Client: The target is the oxalate-binding protein of a BD1-7 clade bacterium: MKKLNIYADSTEAINGTDNTQWSALFDHEPLANVARIRLQPGIVQDRHFHRNGADIFIIIEGQGRLIYGDVSTKTEALVEEKSLEVARGDVYFIDPFQMHALENTGKNDLVWLNIAPGDHADIDCVYMR

The starting antibody Fv is: VH: QVQLLESGGGLVQPGGSLRLSCAASGFYVIDSAMSWVRQAPGKGLEWVSGIDNIDDSTYYADSVKGRFTISRDNSKNTLYLQMNSLRAEDTAVYYCARISRYYGAYLHHSYWGQGTLVTVSS VL: QSVLTQPPSASGTPGQRVTISCSGSSSNSDGLIISWYQQLPGTAPKLLIYKNSKRQSGVPDRFSGSKSGTSASLAISGLQSEDEADYYCSAYDGSSPRFVFGGGTKLTVL

The two are predicted to dock like this:
């Protein structure tokens, strides 16, 4: 049995090149890994998708804009880019070949949980070009 | 299963040129950040060059800037290192390695090839 | 620019615990994320430890890593003759930007 508090500080916080701040909270292979992500006002995540497995996102603080769209399985090109507003309490799923990125449109930090297969952090993370 | 296989090493005179290749299987080179790391005989590991998978930015150790060029051919799933103006101190085994990330952050080298020897000697 | 310093050698007898240090040379070394590699004679390096303390798949649990401030350590408990190898620490220094390797530690099993 493992227990964590999603608001606990983490000594393993890692800064992404897109200024996202990642805290690896919990690894539970083969099921999923849990990360908490923080994004400062006005910052947008790099657009990406995964070829296998789904992500679960839970917005726990702030508000922002979800940028998303289908990616062609043949060409791996974005078919169409859409967006919708997200806020605290929203939960959504991202399936394979769905591009996604969060933008903090608010005045405070946007914070969310990502529950995903472990390889989504590295080998199964495809950035839009 | 991830595999990396370097080739193109050999004996070359100072001032000469050589191109190393690294054939990858089990992952796509276009989707991965990659490094070249070298080891001179009897010495430690030295990072030489890297290429990013987000925007194709390239990075070089100061000792090789302006002389070496990292590149890739996505149709062949192959990483390259073009080495020009070679010097005796470039003599080393050259390893190709995949950079593992935690999302956007670079962390470590999880997969290595077996290396290819470059000898720069008159 | 960051420099990672390792002792050039270490030794132990079978069954003992040995530690290998890796010390950062700059104030920002506190934030570096350390990985450890084993290199057996005539072979390529192999990842042992990543993210300071996580073991790579297939690595025996007698290998462990830790980090406190600017200093990191690889520990090998229950030392075996096959552990005789060179060991390297490494980190990405985003300010440079570049990967840095320690000078390496030759481990001898007596």
């Amino acid at each position: 049995m493992k227990k964590l508090n999603i608001y606990a500080d983490s000594t393993e916080a890692i800064n992404g090149t897109d200024n996202t701040q990642w805290s690896a909270l919990f690894d539970h292979e083969p099921l999923a890994n849990v990360a908490r992500i923080r994004l400062q006002p006005g910052i947008v995540q790099d657009r990406h998708f995964h070829r296998n497995g789904a992500d679960i996102f839970i917005i726990i603080e702030g508000q922002g804009r979800l940028i998303y769209g289908d990616v062609s399985t043949k060409t791996e090109a974005l078919v169409e880019e859409k967006s919708l507003e997200v806020a605290r309490g929203d939960v959504y799923f991202i399936d394979p070949f769905q591009m996604h990125a969060l933008e903090n449109t608010g005045k405070n930090d946007l914070v969310w949980l990502n529950i995903a297969p472990g390889d989504h952090a590295d080998i199964d993370c495809v950035y839009m070009r | 299963q991830v595999q990396l296989l370097e080739s193109g090493g050999g004996l070359v005179q100072p001032g000469g040129s050589l191109r190393l290749s690294c054939a990858a299987s089990g992952f796509y080179v276009i989707d991965s950040a990659m490094s070249w790391v070298r080891q001179a005989p009897g010495k430690g590991l030295e990072w030489v060059s890297g290429i990013d998978n987000i925007d194709d930015s390239t990075y070089y150790a100061d000792s090789v800037k302006g002389r070496f060029t990292i590149s890739r051919d996505n149709s062949k799933n192959t990483l390259y290192l073009q080495m020009n103006s070679l010097r005796a101190e470039d003599t080393a085994v050259y390893y190709c390695a995949r950079i593992s990330r935690y999302y956007g952050a670079y962390l470590h080298h999880s997969y290595w090839g077996q290396g290819t020897l470059v000898t720069v000697s008159s | 620019q960051s420099v990672l310093t390792q002792p050039p050698s270490a030794s132990g007898t079978p069954g003992q615990r040995v530690t290998i240090s890796c010390s950062g040379s700059s104030s920002n070394s506190d934030g570096l994320i350390i990985s450890w590699y084993q290199q057996l004679p005539g072979t390529a390096p192999k990842l042992l430890i990543y993210k300071n303390s996580k073991r790579q798949s297939g690595v025996p649990d007698r290998f462990s890593g830790s980090k406190s401030g600017t200093s990191a350590s690889l520990a090998i408990s229950g030392l075996q003759s096959e552990d005789e190898a060179d060991y390297y620490c490494s980190a990405y220094d985003g300010s440079s930007p570049r990967f840095v390797f320690g000078g390496g530690t030759k481990l001898t099993v007596l």

Consultant: Every structure and outcome here is a computed prediction, with no experimental confirmation.

Client: Numbering sequentially along the heavy (H:) and light (L:) chains, does the H:I30→S, H:S100→Q variant represent an improvement in binding?

Consultant: No, a large predicted regression. In the starting design, our template, H:I30 rests against target R129 and H:S100 hydrogen-bonds to target D122. Serine offers less packing surface and glutamine may be too long for that bond, but the variant has no reliable pose to check.

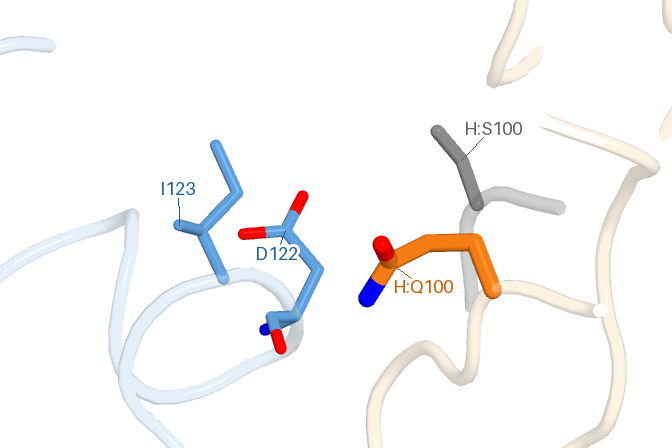
H:S100→Q beside target D122 and I123, with the old side chain gray, the new one orange and target residues blue. Throughout, dashed lines are the polar contacts of just the one model drawn; the text counts only contacts that most of the models share.

Client: Does H:R98→K with H:L107→F confer improved recognition?

Consultant: No, predicted recognition worsens sharply. H:R98 forms a salt bridge with target D122 and packs against I123, while H:L107 only grazes target I14. Lysine keeps the charge but lacks arginine's broad hydrogen-bonding tip, and phenylalanine adds bulk. With the new pose uncertain, either could be responsible.

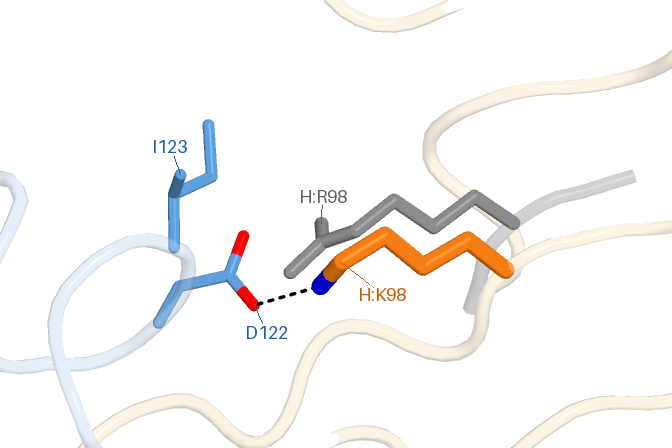
H:R98→K beside target D122 and I123.

Client: Is H:Y28→R with H:H108→F an improvement or a regression over the template?

Consultant: A large predicted regression. H:Y28 lies against target R51, so an arginine there may be repelled. H:H108 has no lasting target contact, and the variant cannot be placed with confidence.

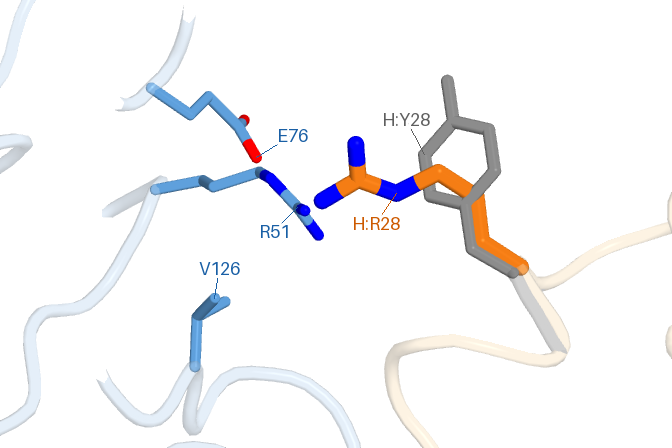
H:Y28→R, overlaid on the template's pose, near target R51, E76 and V126.

Client: Does the H:I30→E, H:I54→Y variant improve binding?

Consultant: No, it is predicted to regress. The two isoleucines pack against target R129 and Y127, respectively. Glutamate could in principle pair with the arginine, and tyrosine stack on the ring, but no dependable pose supports either idea.

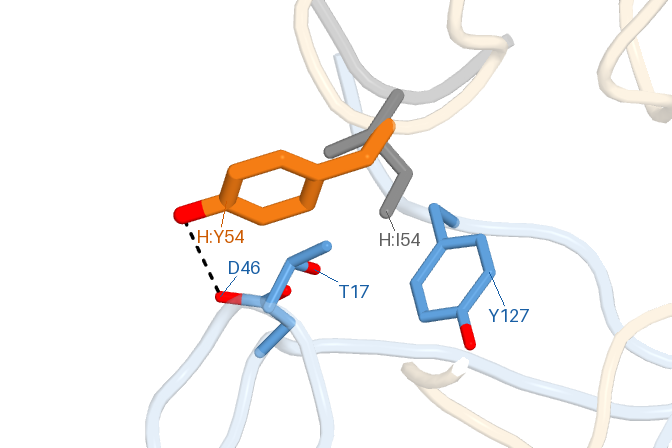
H:I54→Y near target T17, D46 and Y127.

Client: Does H:Y28→R improve recognition when paired with H:A105→G?

Consultant: No, modelled recognition is far worse, with no settled pose. H:A105 only brushes target I14, N15 and G16, though glycine could loosen its loop. Both rounds that put arginine opposite target R51 fare badly, which casts suspicion on that mutation without isolating it.

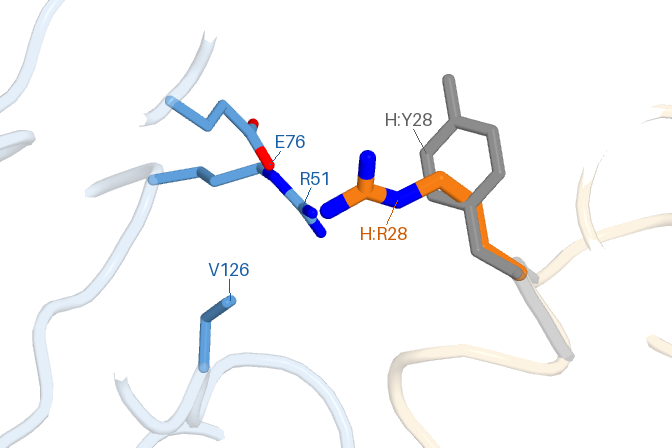
H:Y28→R, superposed on the template's pose, with target R51, E76 and V126.

Client: Is H:G104→S with H:Y106→L an improvement or a regression?

Consultant: A predicted improvement, and this becomes the template. H:G104 scarcely meets the target. Serine packs against target G16, its hydroxyl hydrogen-bonds to D18, T20 and the T17 backbone, and its own backbone bonds to T17 and Y127. Elsewhere, H:R98 loses its packing on target I123, and L:K54 its salt bridge to target D27. Neither residue at H:106 makes steady contact, so the serine's network is the likelier cause.

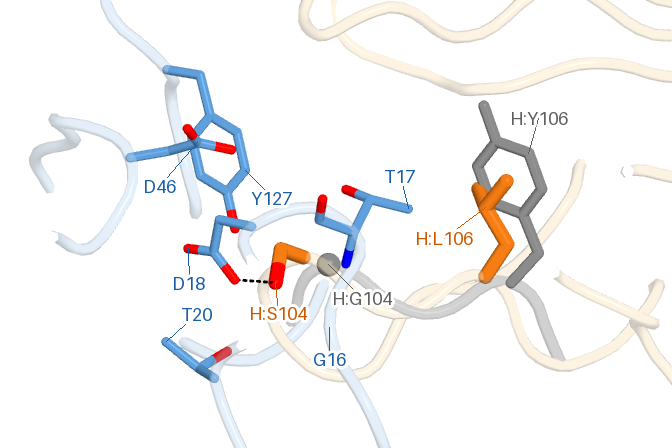
H:G104→S and H:Y106→L with target G16, T17, D18, T20 and Y127.

Client: Does the H:Y103→F, H:S104→R variant represent an improvement on that?

Consultant: No, a large computed regression. Lacking the hydroxyl, H:F103 loses the hydrogen bond to target N114. It also leaves W22 and H120, while holding A121 and touching C125. H:R104 trades the serine's network for a salt bridge with target D46, which apparently cannot cover these losses.

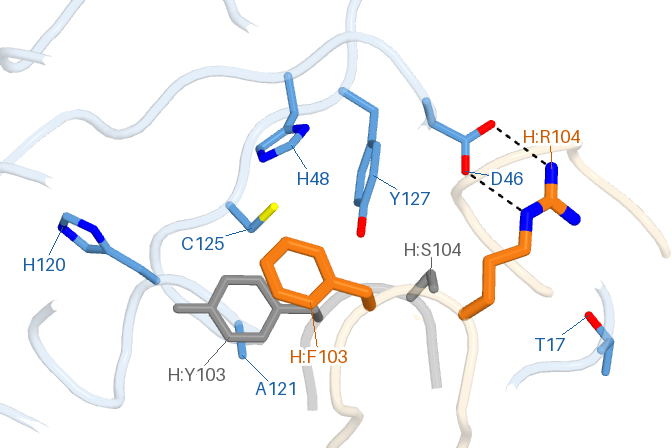
H:Y103→F and H:S104→R among target T17, D46, H120, A121 and C125.

Client: Does H:S104→Q with L:K54→Y confer better recognition?

Consultant: No, recognition is expected to worsen. H:Q104 still bonds to target D18 and Y127 but no longer to T17 or T20, suggesting that polarity needs the right reach. L:54 packs against target D27 as either lysine or tyrosine.

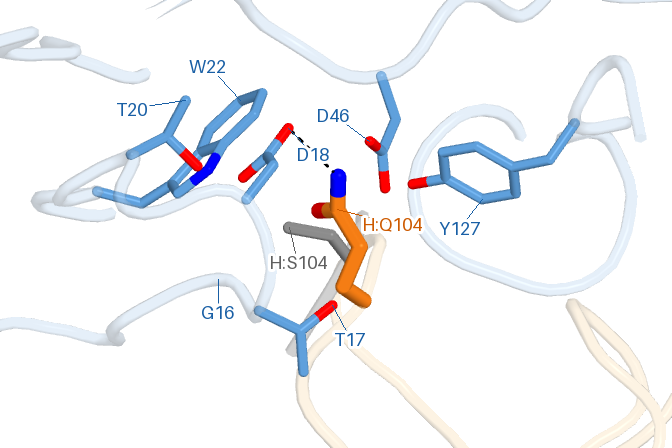
H:S104→Q with target G16, T17, D18, T20 and Y127.

Client: In terms of binding, is H:I54→E with H:S104→D a gain or a regression?

Consultant: A large predicted regression. H:E54 keeps the contact with target Y127 but brings a negative charge close to D46. H:D104 loses the serine's bonds and merely skims target Y127. H:F27 and H:R98 gain packing on target I123, but repulsion and lost bonds plausibly outweigh that.

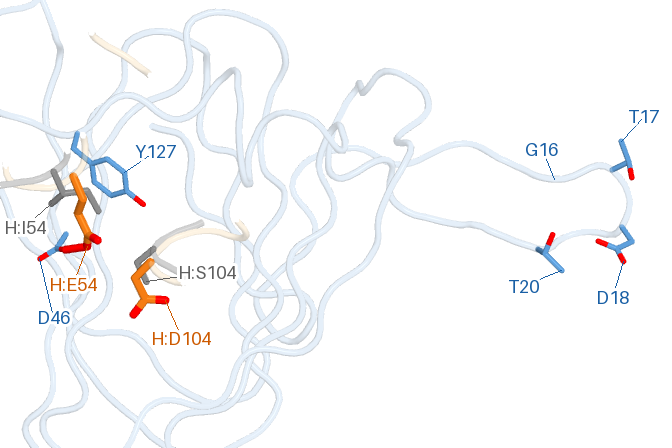
H:I54→E and H:S104→D near target T17, D18, D46 and Y127.

Client: Does the H:N53→D, H:S104→G variant improve binding?

Consultant: No, the prediction is a regression. Of the serine's network, glycine keeps only the backbone bond to target Y127. H:53 goes from a faint touch on target R129 to a backbone hydrogen bond, H:L107 packs against target I14, and L:K54 regains its bridge to target D27. Falling behind despite those gains supports the serine's value, though the paired mutation clouds the test.

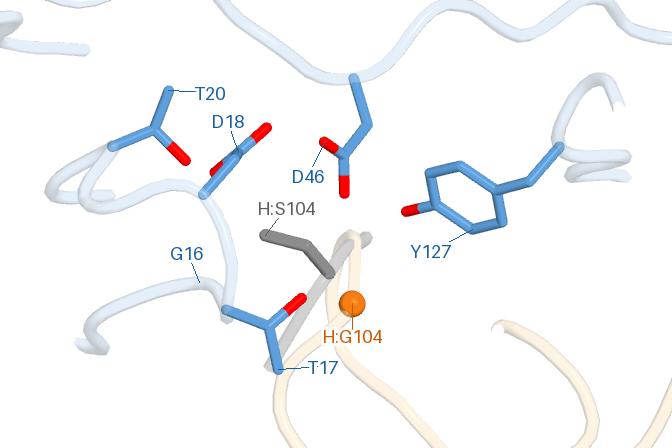
H:S104→G beside target T17, D18, T20 and Y127.

Client: Does H:D31→G with H:Y103→R improve recognition?

Consultant: No, predicted recognition falls steeply. Glycine cannot make H:D31's salt bridge to target R51. Arginine is probably a poor substitute for H:Y103, which nestles against target W22, H120 and A121 and bonds to N114. The new pose is too uncertain to apportion blame.

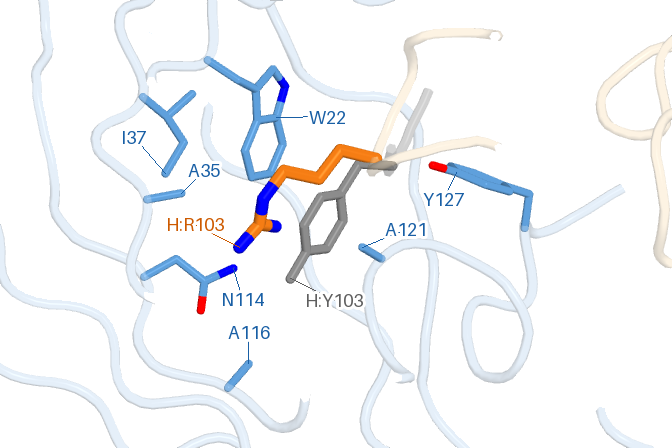
H:Y103→R, laid onto the template's pose, near target W22, N114, A121 and Y127.

Client: Is H:I30→E with H:S104→K an improvement or a regression?

Consultant: A large modelled regression. H:30 loses its light touch on target R129. H:K104 packs against target Y127 and bridges to D46, but the serine's bonds vanish, as does H:Y103's bond to target N114. As with arginine, reaching D46 seems a poor trade.

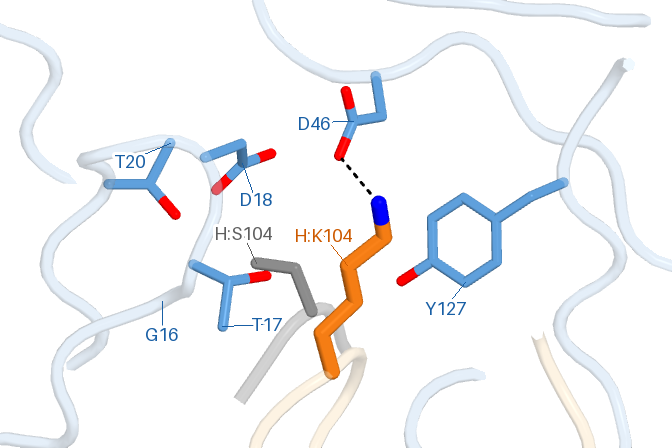
H:S104→K with target T17, D18, T20, D46 and Y127.

Client: Does the H:D56→R, H:H108→D variant represent an improvement?

Consultant: Yes, a predicted improvement, and both mutations join the template. H:D56 has no steady contact going into this round, whereas arginine packs against target R129. H:108 makes none either way. The contacts explain this result poorly: H:S100 loses its bond to target D122, H:S104 loses its bond to target T20 and a backbone bond to T17, and H:D31 nears the like-charged target E76.

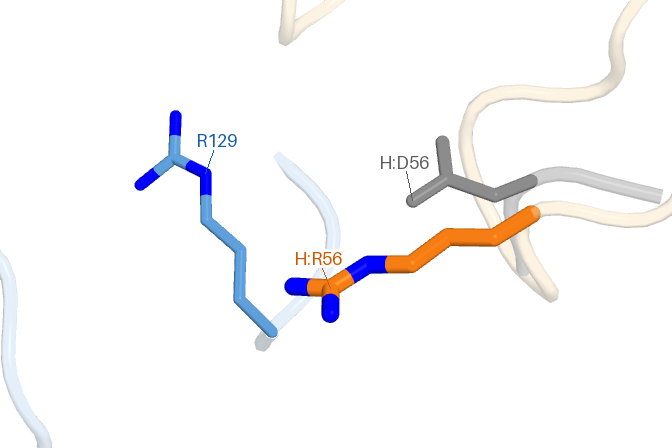
H:D56→R beside target R129.

Client: Does H:Y102→S with L:K51→Q confer improved recognition?

Consultant: No, computed recognition worsens. H:Y102 covers a hydrophobic patch of target I14, W22, A24 and A121, while serine hardly reaches W22 and A121. L:Q51 stays against target I14 but loses lysine's salt bridge to D27. H:S104 recovers its lost bonds and H:D31 is no longer close to target E76, but this does not compensate. Uncovering the patch is a plausible cause.

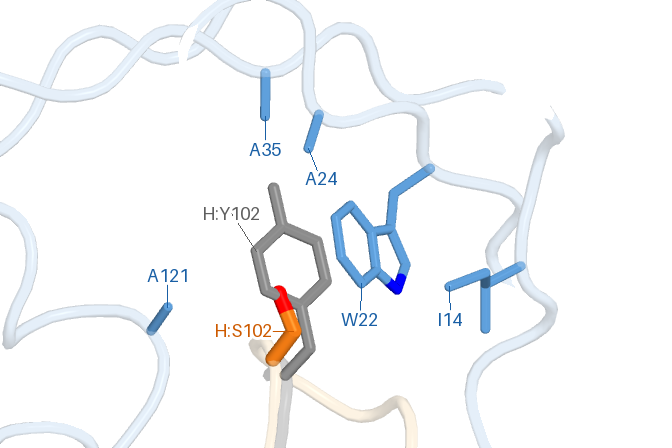
H:Y102→S with target I14, W22, A24, A35 and A121.

Client: Is H:L107→M with L:K51→Y an improvement or a regression over the template?

Consultant: A predicted improvement, and both are kept. L:Y51 gives up the salt bridge to target D27, still packs against I14 and adds a hydrogen bond to the N15 backbone, so that bridge appears dispensable. H:107 only grazes target I14 before and after. L:K54 now packs there too, and H:S100 regains target D122. The contacts point toward the tyrosine, though methionine may contribute.

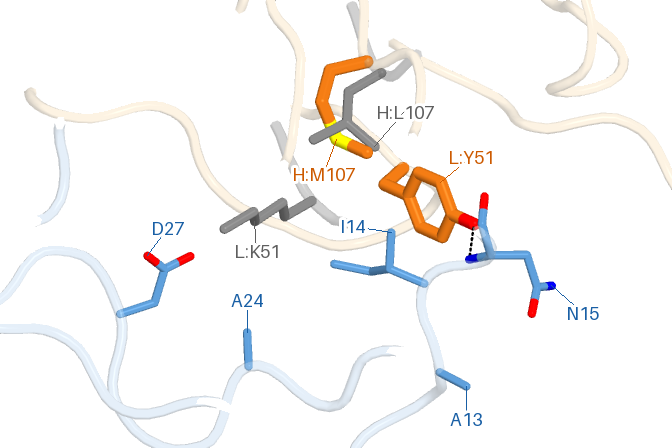
L:K51→Y and H:L107→M near target I14, N15 and D27.

Client: Which design is best overall?

Consultant: This latest template, which is predicted to bind far better than the start: VH: QVQLLESGGGLVQPGGSLRLSCAASGFYVIDSAMSWVRQAPGKGLEWVSGIDNIDRSTYYADSVKGRFTISRDNSKNTLYLQMNSLRAEDTAVYYCARISRYYSALMDHSYWGQGTLVTVSS VL: QSVLTQPPSASGTPGQRVTISCSGSSSNSDGLIISWYQQLPGTAPKLLIYYNSKRQSGVPDRFSGSKSGTSASLAISGLQSEDEADYYCSAYDGSSPRFVFGGGTKLTVL

It carries H:D56→R, H:G104→S, H:Y106→L, H:L107→M, H:H108→D and L:K51→Y, and its interface is modelled with confidence.

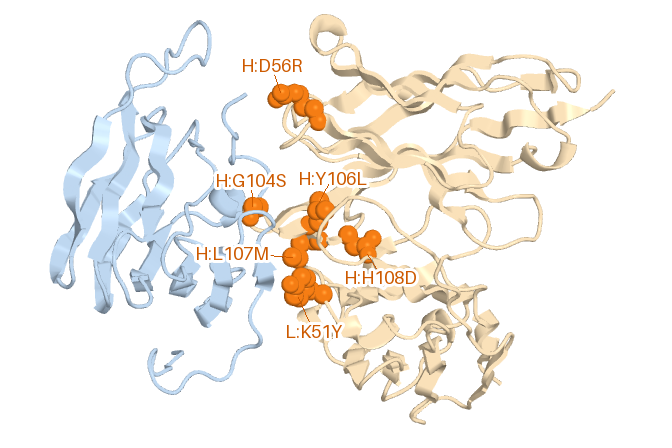
The final complex, with the target pale blue, the binder pale orange and side chains that differ from the start as orange spheres.

Client: What does this target want from a binder?

Consultant: The predictions favor an interface centered on the third heavy-chain binding loop. Tyrosines at H:102 and H:103 cover the target surface around W22 and A121, with the latter's hydroxyl reaching N114. A small, polar serine at H:104 fits against target G16, T17 and D18. Target D122 is held by arginine at H:98, serine at H:100 and the H:R101 backbone.

Around that core, they favor an aromatic H:28 against target R51, an acidic H:31 bridging target R51 and R129, and isoleucines at H:30 and H:54 against target R129 and Y127. Tyrosine at L:51 suits target I14 and N15. The retained mutations at H:56 and H:106 through H:108 make no firm contact in the final model, so their roles are unclear.

Mutations come in pairs throughout, so each preference is an inference. With that caveat, the predictions argue against arginine opposite target R51, an acid beside target D46, disturbing the contacts to target D122, replacing either core tyrosine, and putting a long or charged side chain at H:104.